# A nanobody on a bacterial mannose-1-phosphate guanylyltransferase

## The target and its site

The target is mannose-1-phosphate guanylyltransferase 1 from Bacteria, an enzyme that joins mannose-1-phosphate to GTP to make GDP-mannose. The chain used here may be only one domain of it.

Target sequence: MESSQNGIYLEVGKRPWGEYYVLQDEEYFKLKKIVVNPGQRLSYQYHFKRQEFWTVVKGNAVVTLEGEEHLLGYGESIFIPREAKHRIENRSSETLEFVEVQTGSYFGEDDIVRIEDDYQRD

The site is a strand-rich face with loops at its edge, and it is strongly charged. Target Arg15, Lys32 and Arg114 offer positive charge; Glu11, Asp25, Glu109, Asp110 and Asp111 offer negative charge. Tyr20, Phe48 and Val113 add greasier surface between them.

The binder is a nanobody, a single antibody domain that reaches its target mainly through three loops, CDR1 to CDR3. Residues are numbered sequentially along each chain.

Starting binder: QVQLVESGGGLVQAGGSLRLSCAVSGRTSSIYQMGWFRQAPGKEREFVATISVKRGIKLYADSVKGRFTISRDTAKNMVFLQMNSLKIEDTALYYCAVEVRLSDSPYDDDDYEKYWGQGTQVTVSS

Predicted structure:
């Protein structure tokens, strides 16, 4: 008998900026936990057909929403509307963890516009 | 690994039309989205339009909806931007861009590479 390497997660992914843990993937919503390493930030992006709800569960986040910075600590949340440009950043020396709930009519990768990417490229 | 060459820019009167082309070469098999961005002097680069490779889903910035049409030639790895009813505000350097998926995971929205062309200038005069 072979034990699961992911435990309760549908998928665990590791990236230079941190990790993601998929908890639920339904037709009507998705649920992930996202881990952001010290000093790292994710892409500045928006999407047309889904919205997101972010809750910090460990550490401190700087969330840029339509160009305005919002500081979030443990237990604090922010709503990311459809088409709103957003990014989360860990400016601290400690790990940031947040839970992301996605709701909407479509969750595919081809609904995302990515504006900035820190991990390359010419 | 991916090269992009834009063409079709130029000087045009307000109300006129231009068609931009972008030829994509190199390792193109992992491209999942292609599109156009633009940058006016003193402004940040902004999204114009994208088209997905697999499903052909088209996205447009509000400022260009109804005036611009993105399309692609699947056989030739080309993407086009038909720009109609041009306004002075459309003056910018227009970049072709493609996104390559690095992972086959459907859950990873941040695991991509983006490639940019050199840009083609569009100047709209009154």
């Amino acid at each position: 008998m072979e034990s699961s390497q992911n435990g309760i997660y549908l998928e665990v992914g590791k990236r230079p900026w941190g990790e993601y843990y998929v908890l639920q993937d339904e037709e009507y919503f998705k649920l992930k936990k996202i881990v952001v390493n010290p000093g790292q930030r994710l892409s500045y992006q928006y999407h047309f057909k889904r919205q997101e709800f972010w809750t910090v569960v460990k550490g401190n986040a700087v969330v840029t929403l339509e160009g305005e910075e919002h500081l979030l600590g443990y237990g604090e949340s922010i709503f990311i509307p459809r088409e709103a440009k957003h990014r989360i950043e860990n400016r601290s020396s400690e790990t940031l963890e947040f839970v992301e709930v996605q709701t909407g009519s479509y969750f595919g990768e081809d609904d995302i516009v990515r504006i900035e990417d820190d991990y390359q490229r010419d | 690994q991916v090269q992009l060459v834009e063409s079709g820019g130029g000087l045009v009167q307000a109300g006129g039309s231009l068609r931009l082309s972008c030829a994509v070469s190199g390792r193109t098999s992992s491209i999942y989205q292609m599109g156009w961005f633009r940058q006016a002097p003193g402004k940040e680069r902004e999204f114009v339009a994208t088209i997905s490779v697999k499903r052909g889903i088209k996205l447009y910035a509000d400022s260009v909806k109804g005036r611009f049409t993105i399309s692609r030639d699947t056989a030739k790895n080309m993407v086009f931007l038909q720009m109609n009813s041009l306004k002075i505000e459309d003056t910018a350097l227009y970049y072709c861009a493609v996104e390559v998926r690095l992972s086959d995971s459907p859950y990873d929205d941040d695991d991509y590479e983006k490639y940019w062309g050199q840009g083609t200038q569009v100047t709209v005069s009154s």

In the starting pose, binder Tyr32 and Gln33 (CDR1) and Ser52, Arg55 and Leu59 (CDR2) sit around the target's 106–111 loop, while the long CDR3 spans the strands. Every structure and every outcome below comes from a structure prediction model; no assay has tested any of them.

## CDR3 across the strands

The first mutant combines tyrosine 32 to alanine in CDR1 with tyrosine 107 to glutamate in CDR3. It is predicted to bind about as well as the starting design, which stays the running best. Tyr32 lies against target Glu109 and hydrogen-bonds to Arg114; Ala32 keeps no steady contact. Tyr107 lies against Glu11, Val22 and Asp25, whereas Glu107 forms a salt bridge with Lys30 but sits near the like-charged Asp25. That gain and that clash may roughly offset each other.

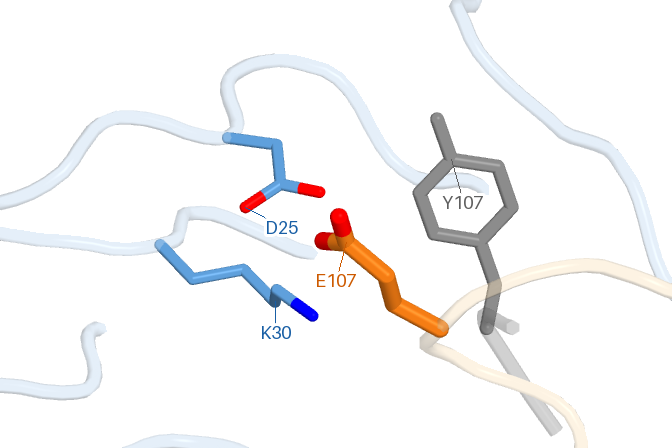
Tyrosine 107 to glutamate, with the old side chain gray, the new one orange, and target Asp25 and Lys30 blue. Dashes in these pictures mark polar contacts in a single prediction; the text counts only contacts that most of the models share.

The next mutant changes two CDR3 residues, arginine 101 to tyrosine and tyrosine 112 to lysine. It underperforms the running best in silico and is set aside. The model offers no trustworthy pose for it, so only the old contacts can guide us. Arg101 pairs with target Glu109, and tyrosine cannot replace that charge; Tyr112 lies against Arg114, where lysine would bring a second positive charge. Either loss could plausibly matter, and the pair does not separate them.

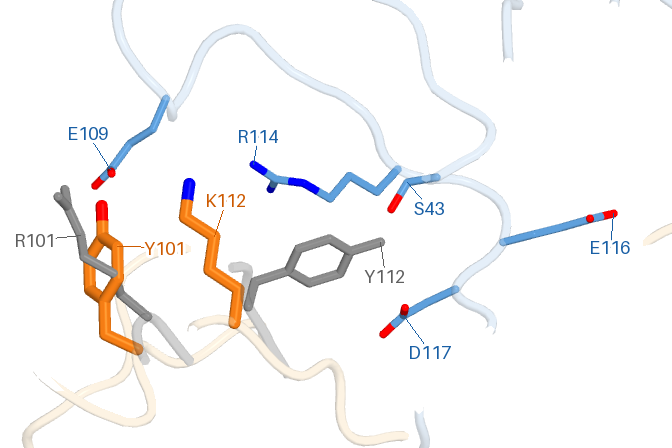
Arginine 101 to tyrosine and tyrosine 112 to lysine, laid onto the earlier design's pose near target Glu109, Arg114 and Asp117.

Further along CDR3, a mutant joins proline 106 to glutamate with aspartate 110 to asparagine. By the model it is more likely to bind, and it becomes the running best. Residue 106 makes only slight contact either way, near Lys30 before and Glu109 after. Asp110 merely grazes the loop around Leu42 and Ser43; Asn110 settles against Leu42 and hydrogen-bonds to both the side chain and the backbone of Ser43. Those new contacts are a possible reason, though the two mutations arrive together.

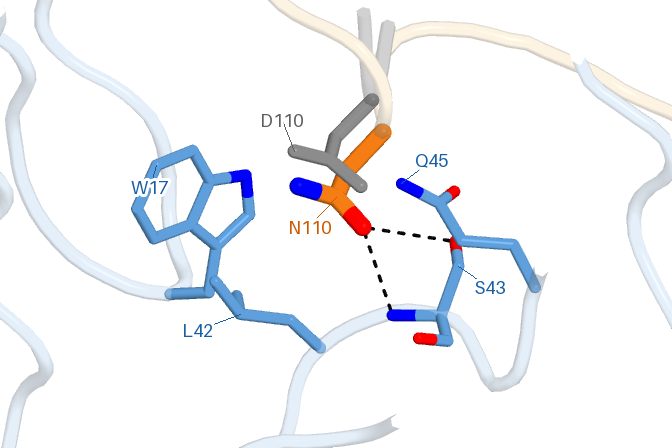
Aspartate 110 to asparagine, beside target Trp17, Leu42, Ser43 and Gln45.

Four mutations come next: glutamine 33 to arginine in CDR1, and serine 105 to valine, tyrosine 107 to glycine and tyrosine 112 to leucine in CDR3. Together they are predicted to destabilize the complex severely, so the running best stands. No reliable pose survives. Ser105 had hydrogen-bonded to Glu11 and Tyr20, which valine's side chain cannot do, and glycine removes the whole Tyr107 side chain from Glu11, Tyr20, Val22 and Asp25. These losses may contribute, but no single mutation can be blamed.

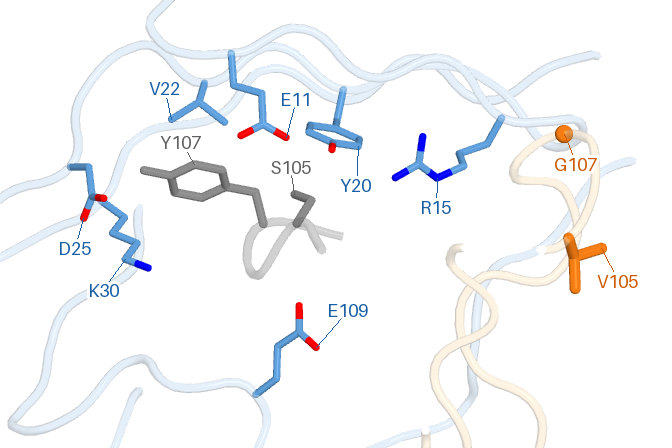
Serine 105 to valine and tyrosine 107 to glycine, laid onto the earlier design's pose near target Glu11, Tyr20 and Asp25.

A single mutation then takes glutamate 106 to phenylalanine. It is computed to be highly unfavorable, and the running best keeps its glutamate. Glu106 has only a faint contact with target Glu109, so lost contacts do not explain so large a drop. A bulky, greasy ring may simply suit this charged neighborhood poorly, but the model shows no dependable pose that would confirm it.

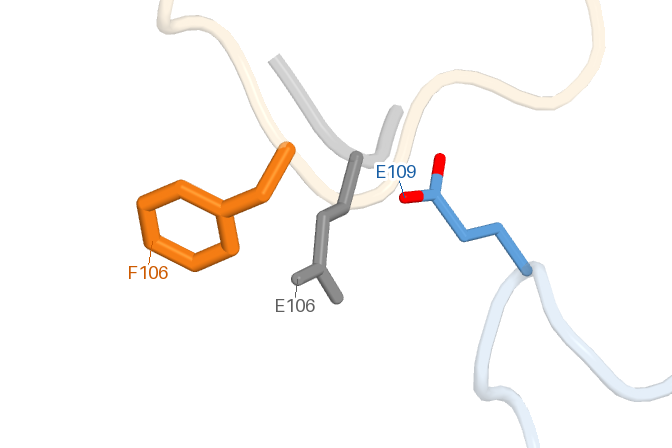
Glutamate 106 to phenylalanine, beside target Glu109.

## CDR2 and the acidic loop

This mutant spreads over three loops: tyrosine 32 to threonine, arginine 55 to glutamate, leucine 59 to tyrosine and aspartate 111 to glutamate. It is predicted to bind far more weakly than the running best, which is kept. Arg55, in CDR2, hydrogen-bonds to Tyr106 and forms a salt bridge with Asp110; glutamate would set negative charge against negative. That reversal is a reasonable suspect, but with four mutations and no settled pose it remains one among several.

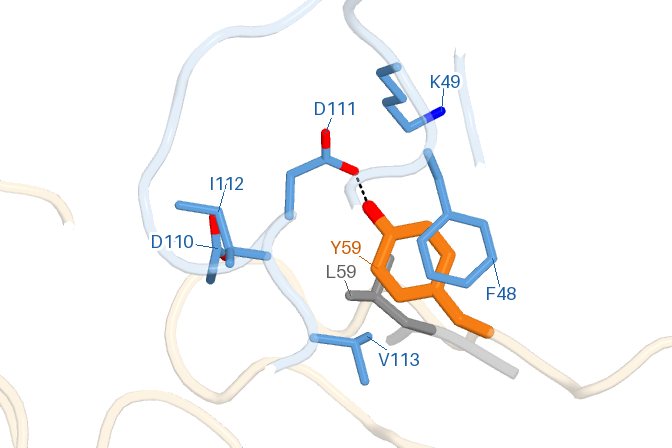
Leucine 59 to tyrosine, near target Phe48, Asp110, Asp111 and Val113.

Three CDR2 mutations, serine 52 to aspartate, arginine 55 to leucine and leucine 59 to valine, are joined by aspartate 108 to tyrosine in CDR3. The model places this mutant far below the running best, which does not change. Ser52 hydrogen-bonds to target Asp110, so aspartate there would probably repel it. Leucine 55 and tyrosine 108 also give up charges that pair with Asp110 and Arg15. The interface is not confidently placed, and the shares of blame are unknown.

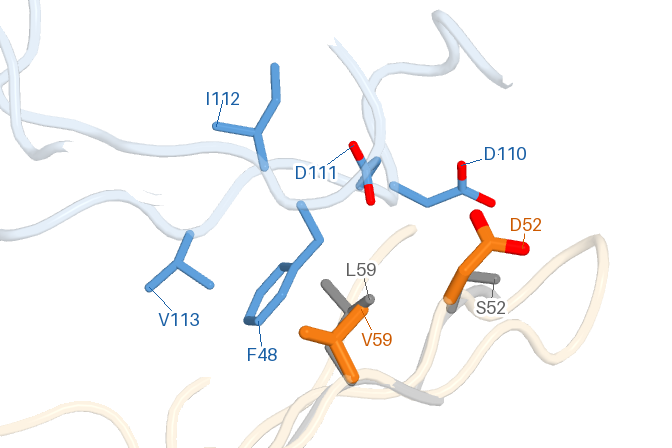
Serine 52 to aspartate and leucine 59 to valine, laid onto the earlier design's pose near target Phe48, Asp110 and Asp111.

The following mutant pairs serine 52 to arginine in CDR2 with serine 103 to lysine in CDR3. It is much less likely to bind, by the model, and the running best holds. Arginine's charge could in principle suit Asp110, but its side chain is far larger than the serine that already fits there. Ser103 hydrogen-bonds to target Arg15, and lysine would bring like charge to it. Size at 52, charge at 103, or both may be at fault.

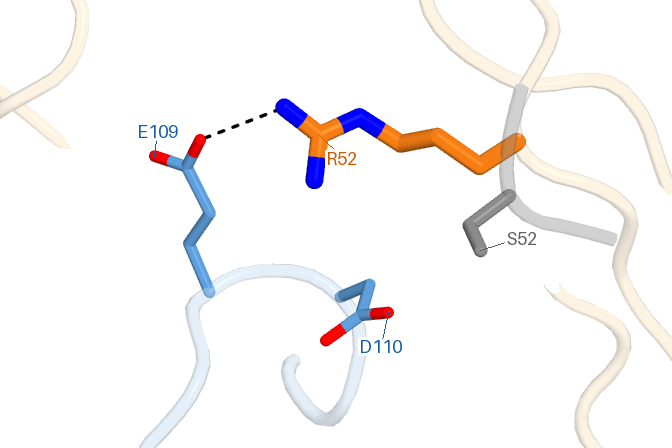
Serine 52 to arginine, beside target Glu109 and Asp110.

## The charged contacts of CDR3

Four CDR3 mutations are made together: glutamate 99 to glutamine, arginine 101 to alanine, glutamate 106 to aspartate and tyrosine 107 to aspartate. The result underperforms in silico by a wide margin, leaving the running best in place. Glutamine and alanine lack the charges that pair Glu99 with target Arg114 and Arg101 with Glu109. Aspartate 107 would also put negative charge near Asp25. Any of these could weaken the predicted complex, and no firm pose tells them apart.

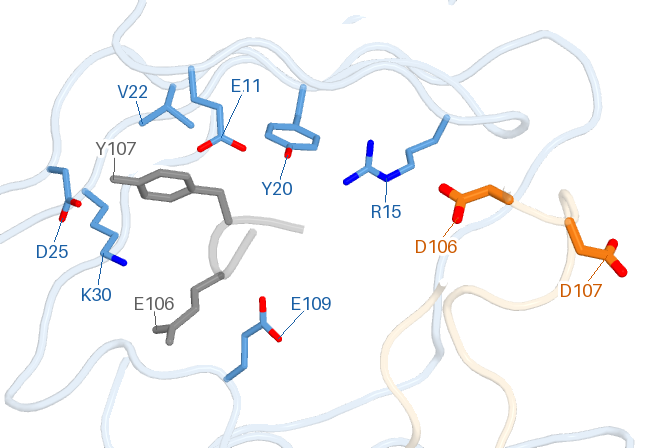
Glutamate 106 to aspartate and tyrosine 107 to aspartate, laid onto the earlier design's pose near target Asp25, Lys30 and Glu109.

Another fourfold mutant carries glutamine 33 to serine, serine 52 to isoleucine, aspartate 108 to proline and aspartate 111 to threonine. It is computed to be strongly unfavorable and is not carried forward. Asp108 and Asp111 both form salt bridges with target Arg15, and neither replacement has a charge to do so. Isoleucine 52 also lacks the polar group that serine offers Asp110. The pose is again unreliable, so the cause stays shared.

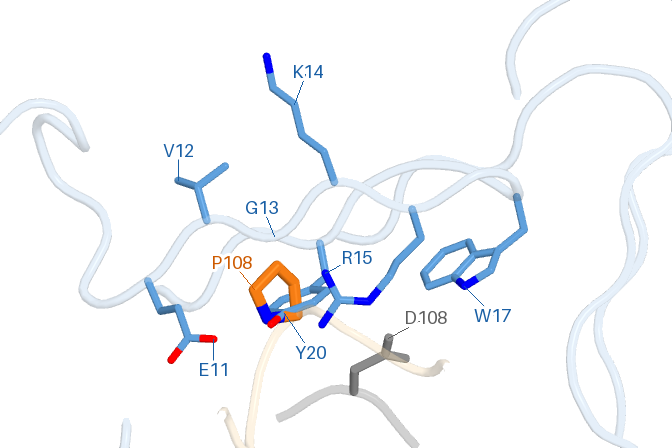
Aspartate 108 to proline, laid onto the earlier design's pose near target Arg15, Trp17 and Tyr20.

## Two neighbors of Asp110

In CDR1, glutamine 33 to isoleucine is tested alone. The model ranks it level with the running best, which therefore remains. Gln33 lies against target Asp110 and hydrogen-bonds to its backbone. Ile33 keeps the packing but, being nonpolar, loses the hydrogen bond, and neighboring Tyr32 no longer rests on Asp110. The retained packing may be enough to hold the prediction steady.

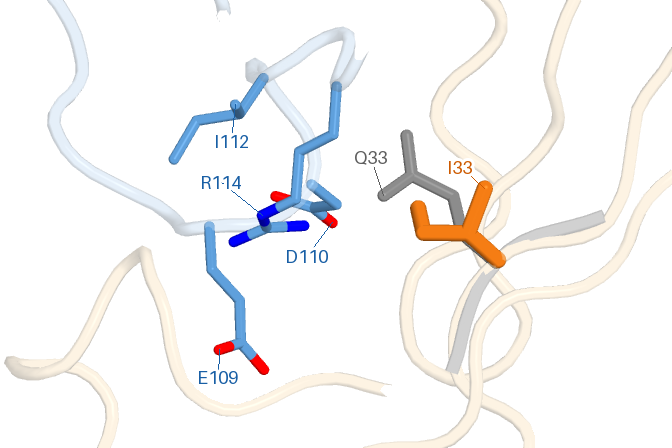
Glutamine 33 to isoleucine, near target Glu109, Asp110 and Arg114.

Next, arginine 55 to glycine in CDR2 accompanies asparagine 110 to aspartate in CDR3. This mutant is predicted to bind more weakly, so the running best keeps Arg55 and Asn110. Asp110 reproduces the contacts of Asn110 with target Leu42 and Ser43. Gly55, with no side chain, loses the hydrogen bond to Tyr106 and the salt bridge to Asp110, and binder Ile57 also leaves Tyr106. The contacts point toward position 55, without isolating it.

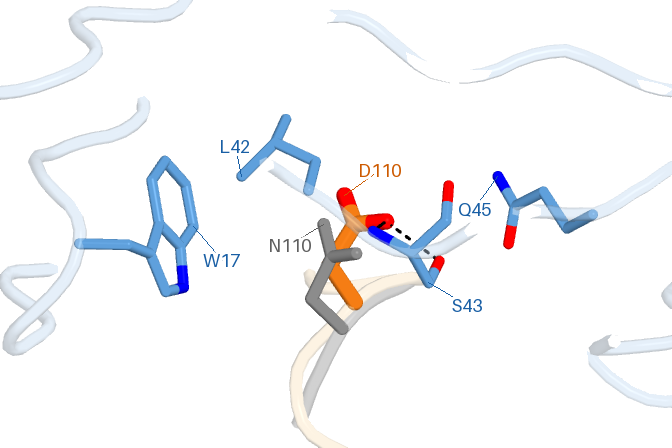
Asparagine 110 to aspartate, beside target Trp17, Leu42, Ser43 and Gln45.

## The middle of CDR3

Serine 105 to asparagine is a lone mutation. It is predicted to destabilize the complex, and serine 105 stays in the running best. Ser105 hydrogen-bonds to target Glu11 and Tyr20; Asn105 only brushes Glu11. Elsewhere, Ser103 loses its hydrogen bond to Arg15, while Tyr32 gains one to Arg114. Asparagine is polar too, so its larger size is the likelier problem.

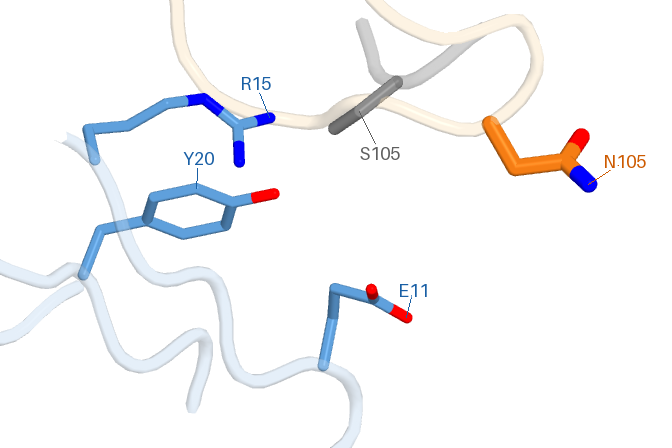
Serine 105 to asparagine, near target Glu11, Arg15 and Tyr20.

Four residues along, aspartate 109 to proline is also tried alone. It outperforms in silico and becomes the running best. Asp109 has a salt bridge with target Arg50, but it also sits near three like charges, Glu52, Glu100 and Glu109. Pro109 gives up the salt bridge and the packing on Ile112, yet keeps its backbone hydrogen bond to Arg114. Relief from that repulsion probably outweighs the lost pairing.

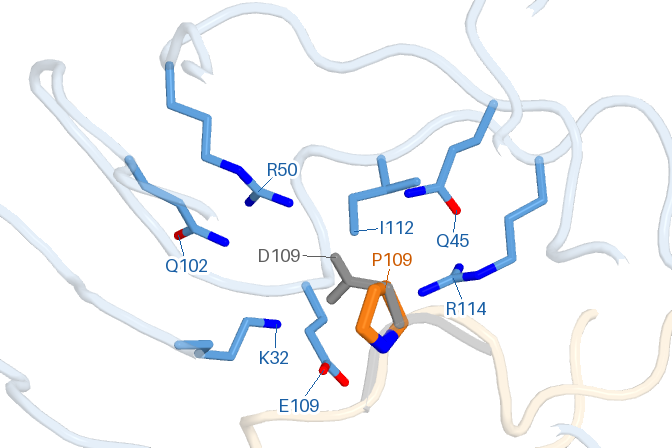
Aspartate 109 to proline, near target Arg50, Glu109, Ile112 and Arg114.

On this background, arginine 55 to lysine is combined with aspartate 111 to asparagine. The pair is computed to be favorable and replaces the running best. That is not obvious from the mutated residues: Lys55 barely reaches Tyr106 and Asp110, and Asn111 loses the salt bridge with Arg15. Meanwhile, binder Pro109 now nestles against Trp17, Tyr20 and Ile34. This added greasy contact may compensate, though which mutation brings it about is unclear.

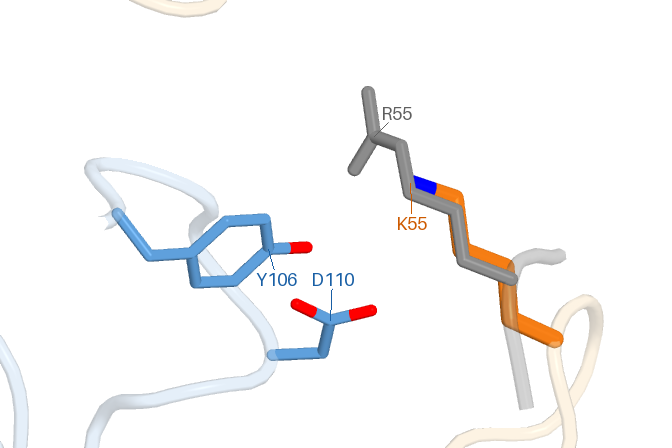
Arginine 55 to lysine, beside target Tyr106 and Asp110.

## Around the edges of CDR3

Four mutations follow: lysine 55 back to arginine, serine 103 to lysine, glutamate 113 to isoleucine and tyrosine 115 to phenylalanine. The combination is predicted to stabilize the complex, and all four enter the running best. Arg55 recovers its hydrogen bond to Tyr106 and its salt bridge with Asp110, a likely help. Lys103 rests against Arg15 despite the like charge. Ile113 has only slight contact with Asp117 and Gln120, and residue 115 has no steady contact before or after, so their shares are unknown.

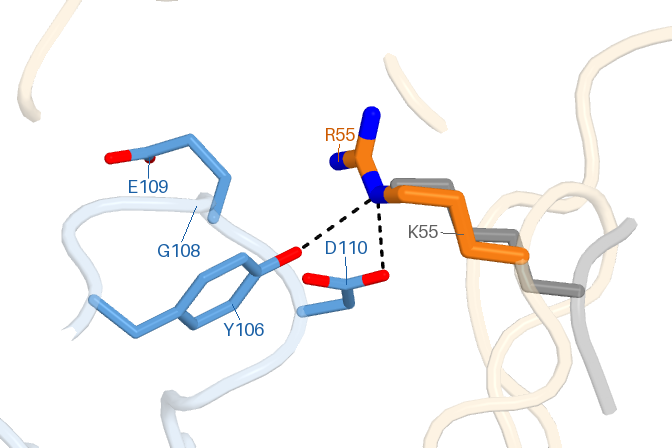
Lysine 55 to arginine, near target Tyr106, Gly108, Glu109 and Asp110.

In CDR3, glutamate 99 to aspartate is paired with arginine 101 to proline. The model judges this mutant much less likely to bind, and the running best is retained. Glu99 both lies against target Arg114 and forms a salt bridge with it. Aspartate keeps the charge on a shorter side chain, which may not reach as well. Arg101 only skims Glu109 by now, but proline could still matter, and the pose is too uncertain to say.

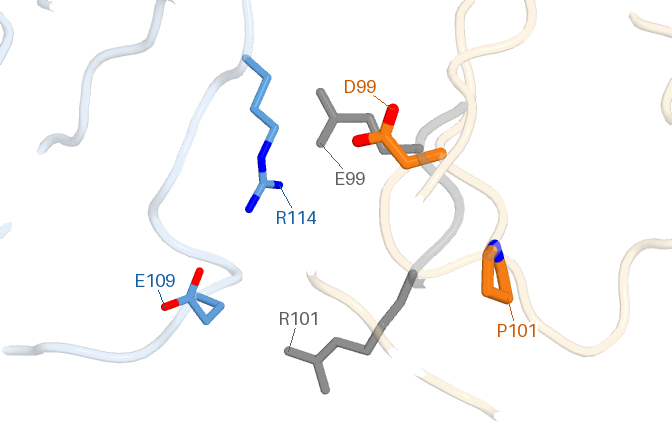
Glutamate 99 to aspartate and arginine 101 to proline, near target Glu109 and Arg114.

The last mutant joins tyrosine 32 to arginine, serine 52 to threonine, leucine 59 to isoleucine and tyrosine 107 to isoleucine. It is predicted to bind far more weakly and does not displace the running best. Tyr107 lies against Glu11, Tyr20, Val22 and Asp25 and hydrogen-bonds to Asp25. Isoleucine has neither the ring nor the hydroxyl, a plausible part of the loss. The other three changes remain possible causes, with no trusted pose to divide them.

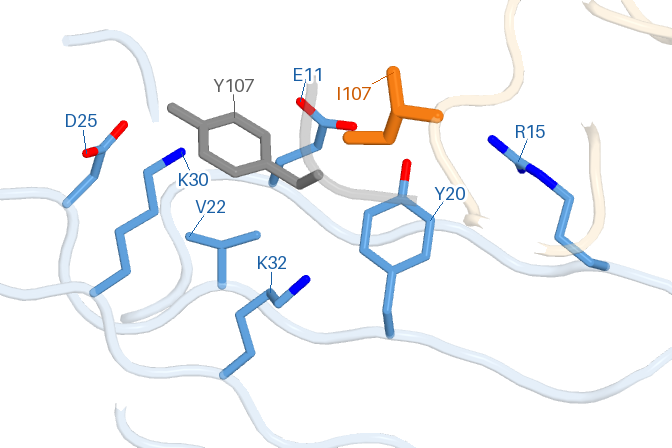
Tyrosine 107 to isoleucine, laid onto the earlier design's pose near target Tyr20, Asp25, Lys30 and Lys32.

The overall best is therefore the mutant that restored arginine 55. It is predicted to bind far better than the starting design, with a confidently modelled interface. It differs from the start at seven CDR3 positions: Lys103, Glu106, Pro109, Asn110, Asn111, Ile113 and Phe115.

Final binder: QVQLVESGGGLVQAGGSLRLSCAVSGRTSSIYQMGWFRQAPGKEREFVATISVKRGIKLYADSVKGRFTISRDTAKNMVFLQMNSLKIEDTALYYCAVEVRLKDSEYDPNNYIKFWGQGTQVTVSS

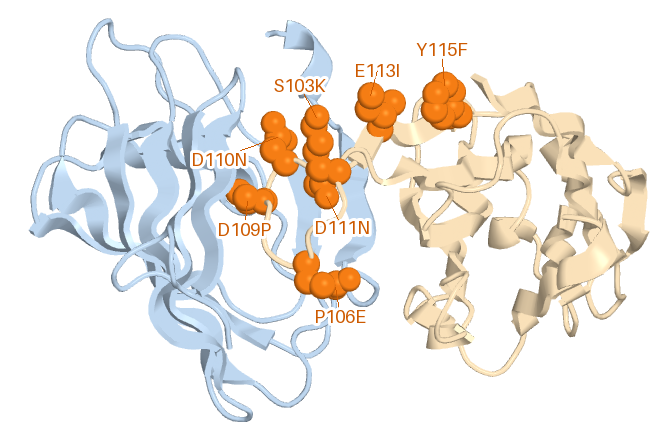
The whole final complex, target pale blue and binder pale orange, with side chains that differ from the start shown as orange spheres.

## What this target wants from a binder

The predictions favor a binder that matches charge locally. Near target Asp110, arginine at 55 is the best-supported choice: it pairs with the acid, and the mutants with glutamate, leucine or glycine there all fare worse, though never alone. Lysine is tolerated in one improved pair. A small polar serine at 52 fits the same acid; every replacement coincides with a large predicted loss, always in company. Position 33 is more forgiving, since isoleucine alone matches glutamine.

Glutamate at 99 suits target Arg114, and aspartate at 108 suits Arg15, but their replacements were also tested only in combinations. Position 111 need not be charged, as asparagine appears in an improved pair.

In the middle of CDR3, the clearest evidence comes from single mutations. Keep serine at 105 beside Glu11 and Tyr20, avoid phenylalanine at 106, and prefer proline to aspartate at 109, where acids crowd nearby and Trp17, Tyr20, Ile34 and Leu42 can take greasy contact. Asparagine at 110 suits Leu42 and Ser43, though aspartate can make the same contacts. Tyrosine at 107 spans greasy and polar surface well, but glutamate in its place held level in one pair, so it is favored rather than proven essential.

Above all, avoid placing acids against the acidic loop, or bulk where a small side chain already fits. These remain computed preferences, and an experiment could overturn any of them.